# Side Chains at a Helical Interface: A Minibinder for a DUF1801 Protein

The target is a DUF1801 domain-containing protein from an unclassified *Pedobacter*, and the binder is a 74-residue, four-helix minibinder.

Target sequence: MKTDLVEIFQTLKASLYSYQTRGYSVHRDSDTAYELYSEKNRMFNGKEITEFFFSGLYVEDGKVMLKFNATDFKPTDQDLVVFDDHTRGFVLANLDKKKQQDIATFVEIVHAHFKKNKWV

Starting binder sequence: MSIEEVVEELIDIFLNGIGDFFEIVEILEGLSEEEMDEILRRLKDRGLNFIYQVIKILVEVVRRRRRRREERQQ

Folding the sequences together gives this model.
Amino acid sequence: MKTDLVEIFQTLKASLYSYQTRGYSVHRDSDTAYELYSEKNRMFNGKEITEFFFSGLYVEDGKVMLKFNATDFKPTDQDLVVFDDHTRGFVLANLDKKKQQDIATFVEIVHAHFKKNKWV
Amino acid sequence: MSIEEVVEELIDIFLNGIGDFFEIVEILEGLSEEEMDEILRRLKDRGLNFIYQVIKILVEVVRRRRRRREERQQ
């Protein structure tokens, strides 16, 4: 069976959607992108920040990319893709039940990290 | 399982089952188009706006799967 990137994107968007009630706002919401930011004012590296990236979901280059702000985060799992110094996540060409559950659990872990640091 | 029982099951999974949207999709896969529409109507009528939107997304996932299966059978 061929992978349906739209199906993968929509399934993962559903996993992120409820976080809009948990302190995040939507900055992008299109057929190919869904982004959540915290709007809580906080100090970061001596600067006041009013927008702080939480997670982004994208369809690009034949894959689904799910990114998280991993600033000061030490993840326990080995399956994370490194996008840059502060951004970790997943690059998916397919999605099964176990992977979706692992991702949803990881979203909760990142959210708990945000709460602990008072970024949300 | 009645439509109301399905609605209650979906609400329970959403509130208590972190990341188990595959179970929701499996439940939805077993429903007719009319039954899925009725579930969405009941969720909206209860004022469960975020659950409604999530289930609506997952209904579209199911509908897309059905269309793709129909295309392969031609």

The site lies mainly on the target's helical stretch from Val6 to Thr21, with the nearby Lys2 and Asp4 and a second patch from Leu95 to Ala104. It mixes acidic residues (Asp4, Glu7), a central Tyr17 flanked by small residues such as Ala14 and Ser18, and the basic Lys97. Every structure here is a prediction, every statement about binding is inferred from such predictions, and nothing has been measured. The starting binder has no reliable modelled pose, so its contacts cannot be listed. Each trial is compared with the parent, the best design so far.

## Helix 4, from its arginine end to its start

Trial 1 makes the mutation arginine 68 to serine, near the end of the binder's helix 4. With no dependable pose, the old residue's contacts are unknown. The variant is predicted to bind more weakly, and the parent stays. Serine removes a positive charge, but its pose is no clearer, so the contacts offer no explanation.

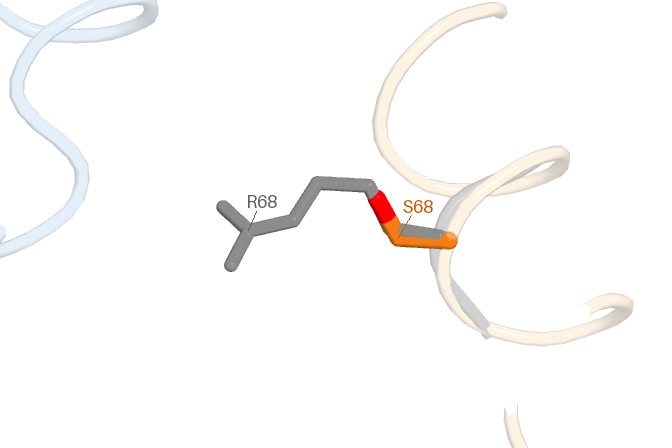
Arginine 68 to serine, with the old side chain in gray and the new one in orange; no target residue (blue) is close enough to be drawn. In every panel, a dashed line is a polar contact in that particular model; the text goes by what most predictions agree on, which may be fewer bonds.

Trial 2 combines isoleucine 57 to tyrosine with arginine 68 to glutamine, both on helix 4. Neither old residue has a known contact. The pair is predicted to bind more weakly, so the parent is kept. Again no trustworthy pose emerges, and the loss cannot be assigned to either mutation.

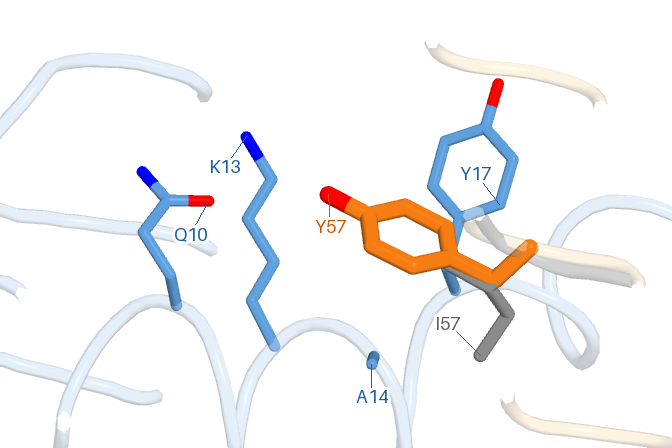
Isoleucine 57 to tyrosine, with the target's Gln10, Lys13, Ala14 and Tyr17.

Trial 3 changes valine 54 to threonine, in the middle of helix 4, where the parent's contacts are still undefined. The variant is predicted to bind about as tightly as the parent, which is retained. The two side chains are similar in size, though threonine is more polar; without a firm pose, little more can be said.

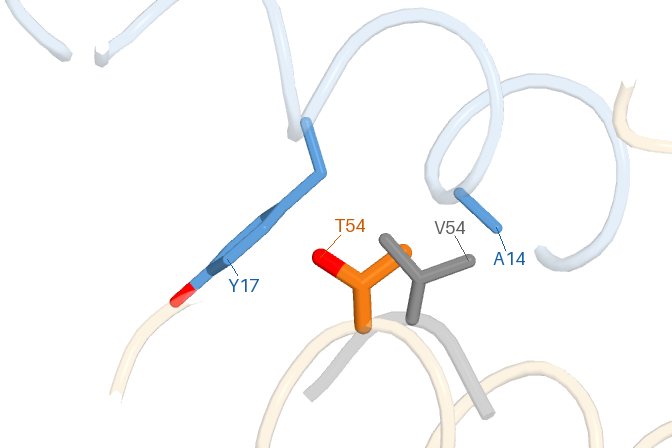
Valine 54 to threonine, with the target's Ala14 and Tyr17.

Trial 4 changes phenylalanine 50 to isoleucine, near the start of helix 4. The old residue's contacts are likewise unknown. This variant is predicted to bind more tightly and becomes the parent. A confident pose now appears, with Ile50 resting against the target's Tyr17, Ser18 and Thr21. A compact, greasy side chain may suit this spot better than a bulky ring, although the old pose is too uncertain for a direct comparison.

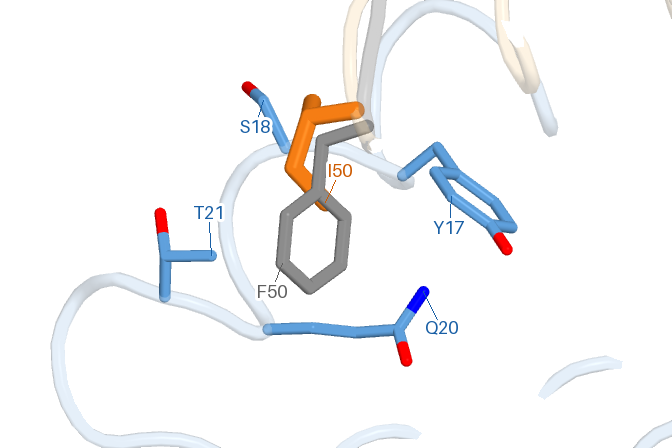
Phenylalanine 50 to isoleucine, with the target's Tyr17, Ser18, Gln20 and Thr21.

## Helix 1 and the loop that follows it

Trial 5 takes glycine 19 to lysine, in the loop between helices 1 and 2. The glycine's backbone hydrogen-bonds to the target's Gln100. The variant is predicted to bind about equally well, and the parent stays. Lys19 makes its backbone hydrogen bond to the target's Gln101 instead and also lies against that residue, so one polar contact has probably stood in for another.

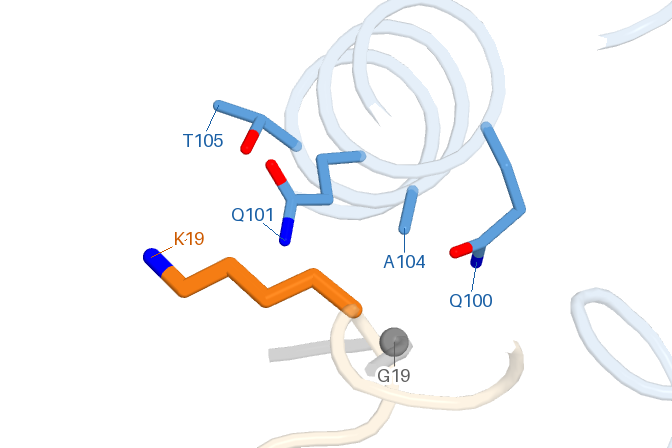
Glycine 19 to lysine, with the target's Gln100, Gln101, Ala104 and Thr105.

Trial 6 replaces phenylalanine 14 with methionine on helix 1. In this parent, Phe14 only grazes the target's Ser18. Predicted binding is essentially unchanged, and the mutation is not carried forward. Met14 has no lasting contact with the target; so little was there to lose that a small effect is unsurprising.

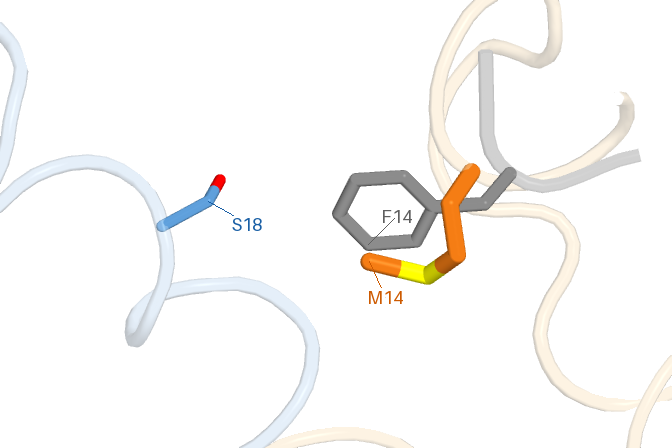
Phenylalanine 14 to methionine, with the target's Ser18.

Trial 7 joins leucine 10 to isoleucine, on helix 1, with glycine 19 to lysine. Leu10 does not touch the target, while Gly19 has its backbone bond to the target's Gln100. The double variant is predicted to bind about as tightly, leaving the parent in place. Ile10 stays clear of the target and Lys19 lightly meets Ser18 and Gln100. The backbone of the binder's Phe21 now bonds to Gln100, which may make up for the glycine's lost bond.

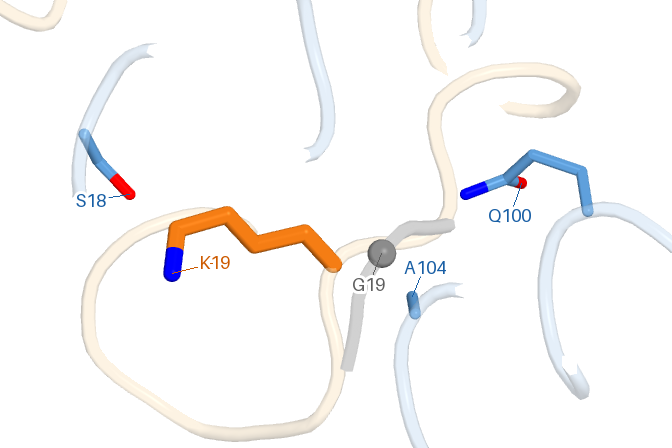
Glycine 19 to lysine, with the target's Ser18, Gln100 and Ala104.

Trial 8 pairs isoleucine 18 to methionine, in the loop, with leucine 58 to alanine, on helix 4. Ile18 skims the target's Gln101, Ala104 and Thr105; Leu58 sits against its Ala14. Together they are predicted to leave binding about level, and the parent remains. Neither new residue holds a contact. The binder's Phe21 moves from the target's Ser15 to Thr11, Phe22 reaches Lys2, and Ile57 loses Ala14 and Tyr17. Arg65 also comes near Lys2, a pairing of like charges. These contacts do not explain why the result holds level.

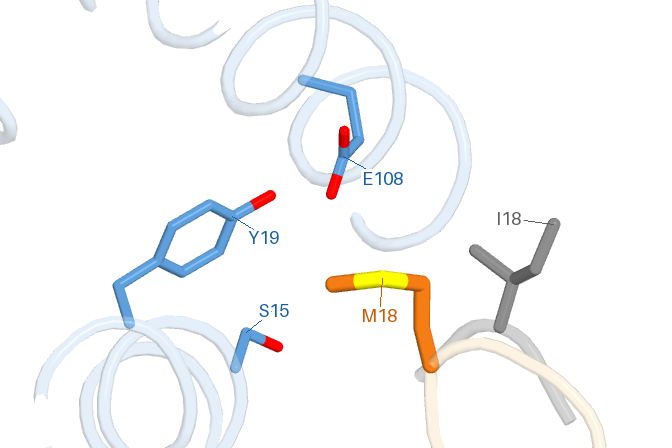
Isoleucine 18 to methionine, with the target's Ser15, Tyr19 and Glu108.

## The middle of helix 4

Trial 9 changes isoleucine 57 to valine. Ile57 lies against four target residues: Gln10, Lys13, Ala14 and Tyr17. The variant is predicted to bind far more weakly, so isoleucine stays. The confident pose disappears altogether. Valine is smaller by one carbon, and it may cover too little of this greasy patch.

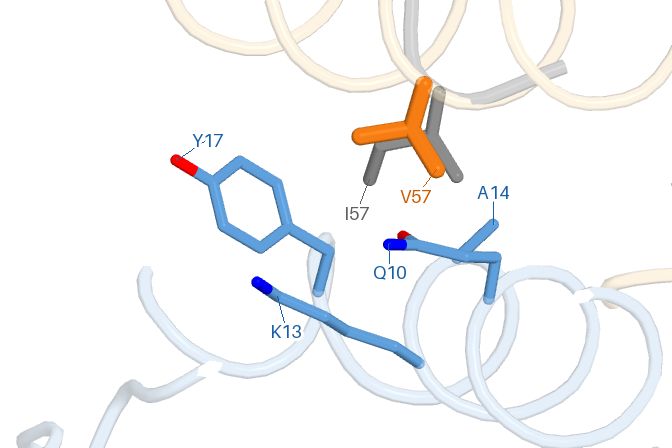
Isoleucine 57 to valine, with the target's Gln10, Lys13, Ala14 and Tyr17.

Trial 10 changes valine 54 to alanine, one turn earlier on the same helix. Val54 rests on the target's Tyr17. The variant is predicted to bind more tightly and is the new parent. Ala54 meets both Ala14 and Tyr17 of the target. Around it, the binder's Phe14 now lies on Tyr17 and Ser18 and Leu58 reaches Thr11, while Ile50 gives up Ser18. A smaller side chain may make room for these neighbours, which would also fit the neutral result for threonine, a residue about as large as valine.

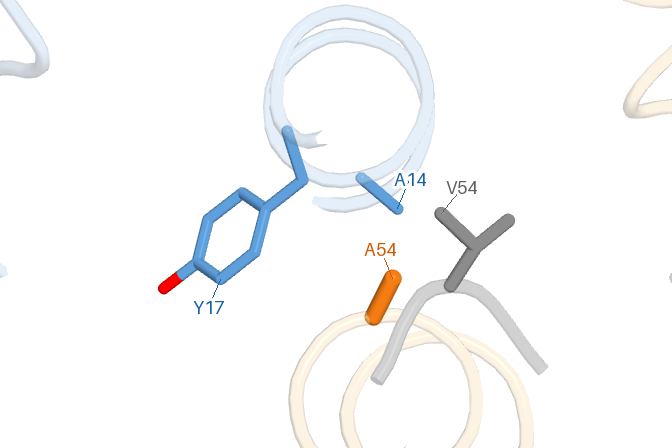
Valine 54 to alanine, with the target's Ala14 and Tyr17.

## The loop and the end of helix 1

Trial 11 changes glycine 19 to proline. In the current parent, Gly19 just grazes the target's Gln100. The variant is predicted to bind far more weakly and is set aside. Pro19 still grazes Gln100, and the binder's Phe21 now lies against it too, but Phe14 loses Tyr17 and Ser18 and Ala54 loses Tyr17. Proline's rigid ring probably disturbs the loop, since lysine was tolerated here.

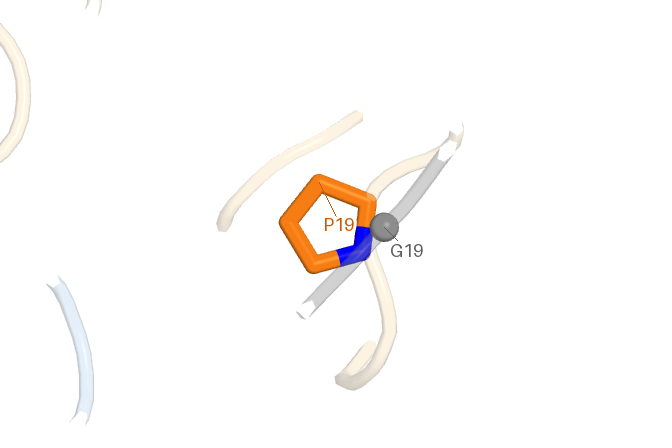
Glycine 19 to proline; no target residue is close enough to be drawn.

Trial 12 combines isoleucine 13 to valine with leucine 15 to tyrosine, both on helix 1. Ile13 is clear of the target, and Leu15 lightly meets its Arg22. The pair is predicted to bind more tightly, and both mutations pass into the new parent. The backbone of Val13 hydrogen-bonds to the target's Arg22, and Tyr15 lies against Thr21. Elsewhere, the binder's Phe22 reaches Ser15 and Glu26 forms a salt bridge with Lys97. Tyrosine's larger surface may help, but the two mutations were not separated.

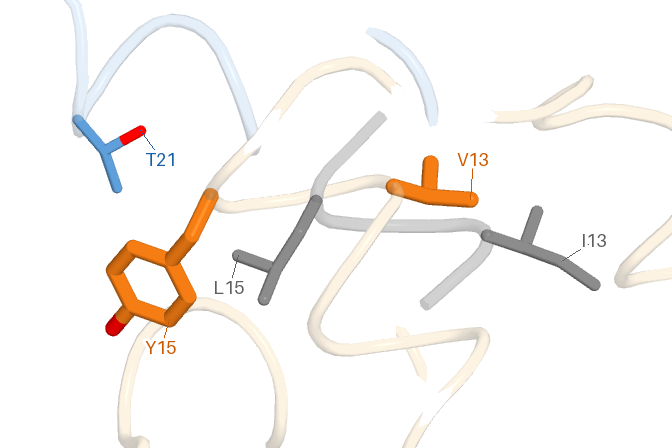
Leucine 15 to tyrosine and isoleucine 13 to valine, with the target's Thr21.

Trial 13 tests glycine 19 to proline again, in this new parent, where Gly19 has no lasting contact. Once more the variant is predicted to bind far more weakly, and glycine remains. Pro19 lightly meets the target's Ser15, Ser18, Arg22 and Ala104, Gly17's backbone bonds to Arg22, and Ile18 reaches Glu108. Yet the binder's Phe22 exchanges Thr11, Leu12 and Ser15 for Lys97. A stiffened loop probably misplaces that ring.

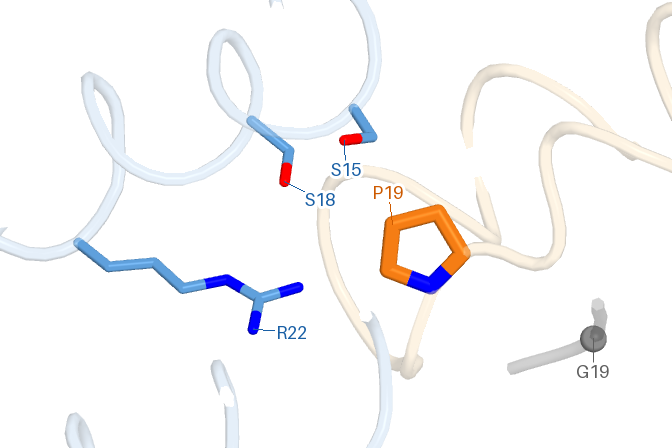
Glycine 19 to proline, with the target's Ser15, Ser18 and Arg22.

## Helices 2 and 3, and the arginine end of helix 4

Trial 14 changes isoleucine 39 to valine on helix 3, at a position that does not touch the target. The variant is predicted to bind more weakly, and the parent stays. Val39 makes no contact either, but the salt bridge between the binder's Glu26 and the target's Lys97 is gone. That lost charge pair may account for part of the drop.

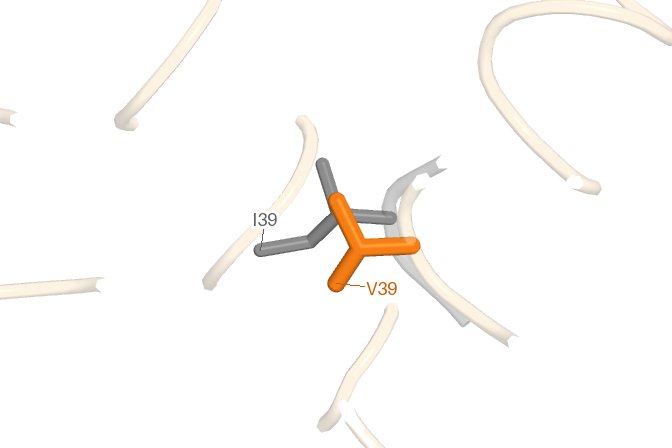
Isoleucine 39 to valine; no target residue is close enough to be drawn.

Trial 15 combines serine 2 to threonine, at the start of the chain, with arginine 65 to isoleucine, on helix 4. Ser2 is free of the target; Arg65 lies against its Glu7 and forms a salt bridge with it. Predicted binding is about the same, so the parent is kept. Thr2 adds nothing, and Ile65 keeps contact with Glu7 but not the charge pair. The binder's Arg64 moves onto Glu7, while Arg68 leaves Asp4. The nearby arginine may partly cover for the lost charge.

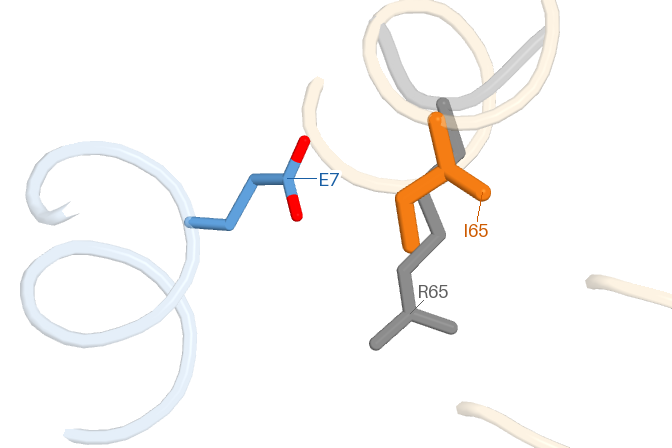
Arginine 65 to isoleucine, with the target's Glu7.

Trial 16 joins glutamate 23 to tyrosine and isoleucine 24 to leucine, both on helix 2 and both out of the target's reach. The double variant is predicted to bind more weakly and is dropped. The new residues do not reach the target either, but their neighbour Phe22 loses Thr11, Leu12 and Ser15. The effect therefore seems indirect, and it cannot be divided between the two.

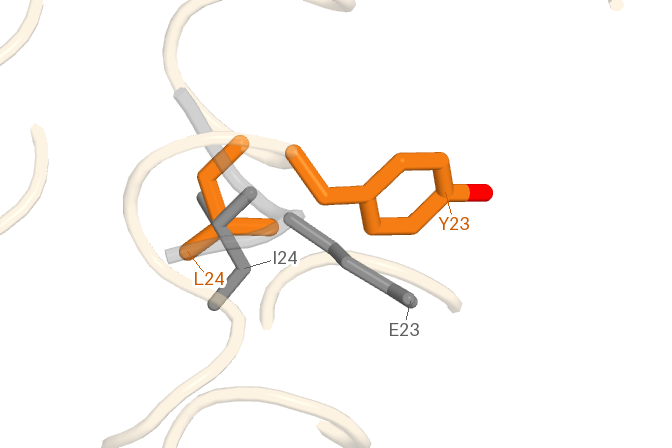
Glutamate 23 to tyrosine and isoleucine 24 to leucine; no target residue is close enough to be drawn.

Trial 17 changes phenylalanine 22 to threonine, at the start of helix 2. Phe22 covers the target's Thr11, Leu12, Ser15 and Gln100. The variant is predicted to bind far more weakly, and phenylalanine stays. Thr22 touches only Lys97 and Gln100. The binder gains a contact from Ile18 to Glu108 and a hydrogen bond from Asp20 to Gln101, but Ala54 loses Ala14. A small, partly polar side chain probably cannot replace the ring's greasy surface.

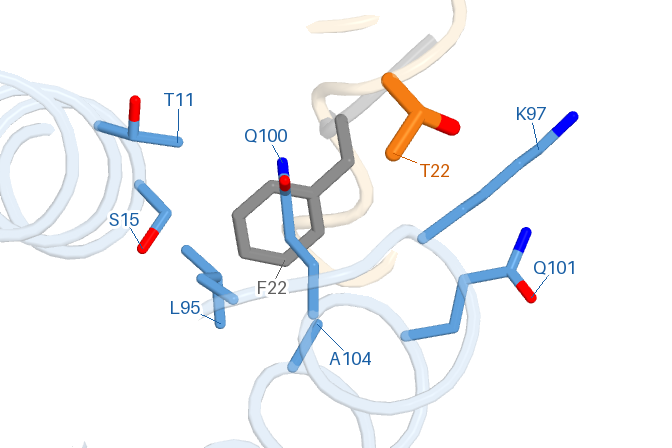
Phenylalanine 22 to threonine, with the target's Thr11, Ser15, Leu95, Lys97, Gln100, Gln101 and Ala104.

Trial 18 pairs methionine 36 to leucine, on helix 3, with arginine 65 to isoleucine. Met36 does not meet the target, and Arg65 has its contact and salt bridge with Glu7. The pair is predicted to bind about as tightly, and the parent stands. Leu36 is also remote from the target. As before, Ile65 stays against Glu7, Arg64 joins it, and Arg68 gives up Asp4, so the same partial cover may apply.

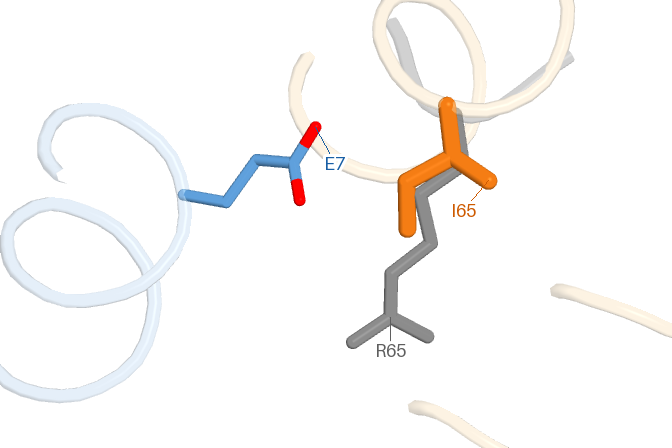
Arginine 65 to isoleucine, with the target's Glu7.

Trial 19 changes phenylalanine 22 to alanine. The old ring covers Thr11, Leu12, Ser15 and Gln100 of the target. The variant is predicted to bind far more weakly, and the parent is unchanged. Ala22 meets only Lys97, and Ala54 again loses Ala14. As with threonine, the likely cause is the missing bulk.

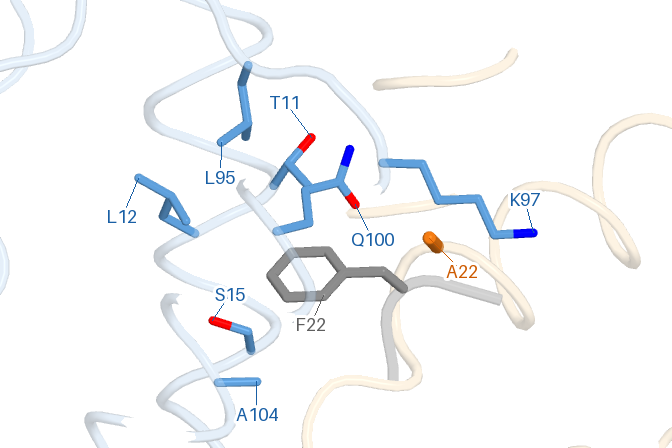
Phenylalanine 22 to alanine, with the target's Thr11, Leu12, Ser15, Leu95, Lys97, Gln100 and Ala104.

## The best design

The best design is the parent set in trial 12. It carries isoleucine 50, alanine 54, valine 13 and tyrosine 15, and is predicted to bind far more tightly than the starting binder.

Final binder sequence: MSIEEVVEELIDVFYNGIGDFFEIVEILEGLSEEEMDEILRRLKDRGLNIIYQAIKILVEVVRRRRRRREERQQ

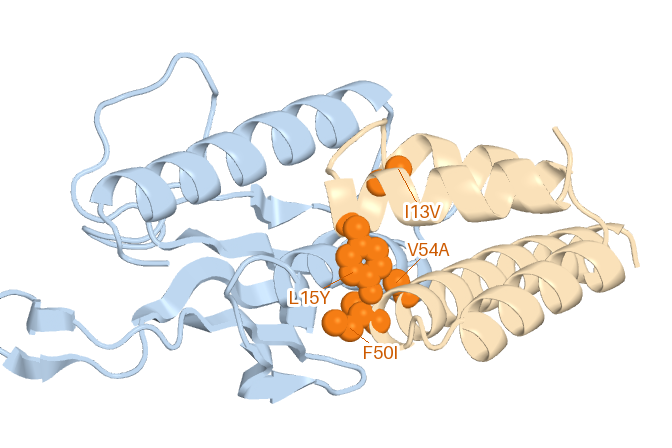
The whole final complex, with the target in pale blue, the binder in pale orange, and the side chains that differ from the start as orange spheres.

## What this target wants from a binder

The predictions favor a greasy strip along helix 4, facing the target's Tyr17 and Ala14. Position 57 wants isoleucine: valine is predicted to be far worse, and tyrosine did poorly, though only alongside a second mutation. Position 54 favors small alanine over valine, and position 50 favors isoleucine over phenylalanine. Leu58 and Val61 extend the strip, but Leu58 was cut to alanine, together with a loop mutation, at no predicted cost in an earlier parent.

Position 22 needs a large aromatic ring over Thr11, Leu12, Ser15 and Gln100, since both small replacements are predicted to be far worse. On helix 1, Phe14 and Tyr15 lie against Tyr17, Ser18 and Thr21. Tyrosine 15 was tested only together with valine 13, and methionine at 14 only before that ring had settled onto Tyr17.

Charge should complement the target: arginines 64, 65 and 68 face its acidic Asp4 and Glu7, and Glu26 faces Lys97. No single arginine is shown to be essential. Arg65 can become isoleucine with little predicted change, and the losses at Arg68 came without a reliable pose.

Above all, avoid proline at position 19, predicted to be far worse in two parents, although lysine is tolerated. Be cautious, too, with residues that never touch the target: changes at 39, and at 23 and 24 together, are predicted to weaken binding, perhaps by disturbing the contacts around them.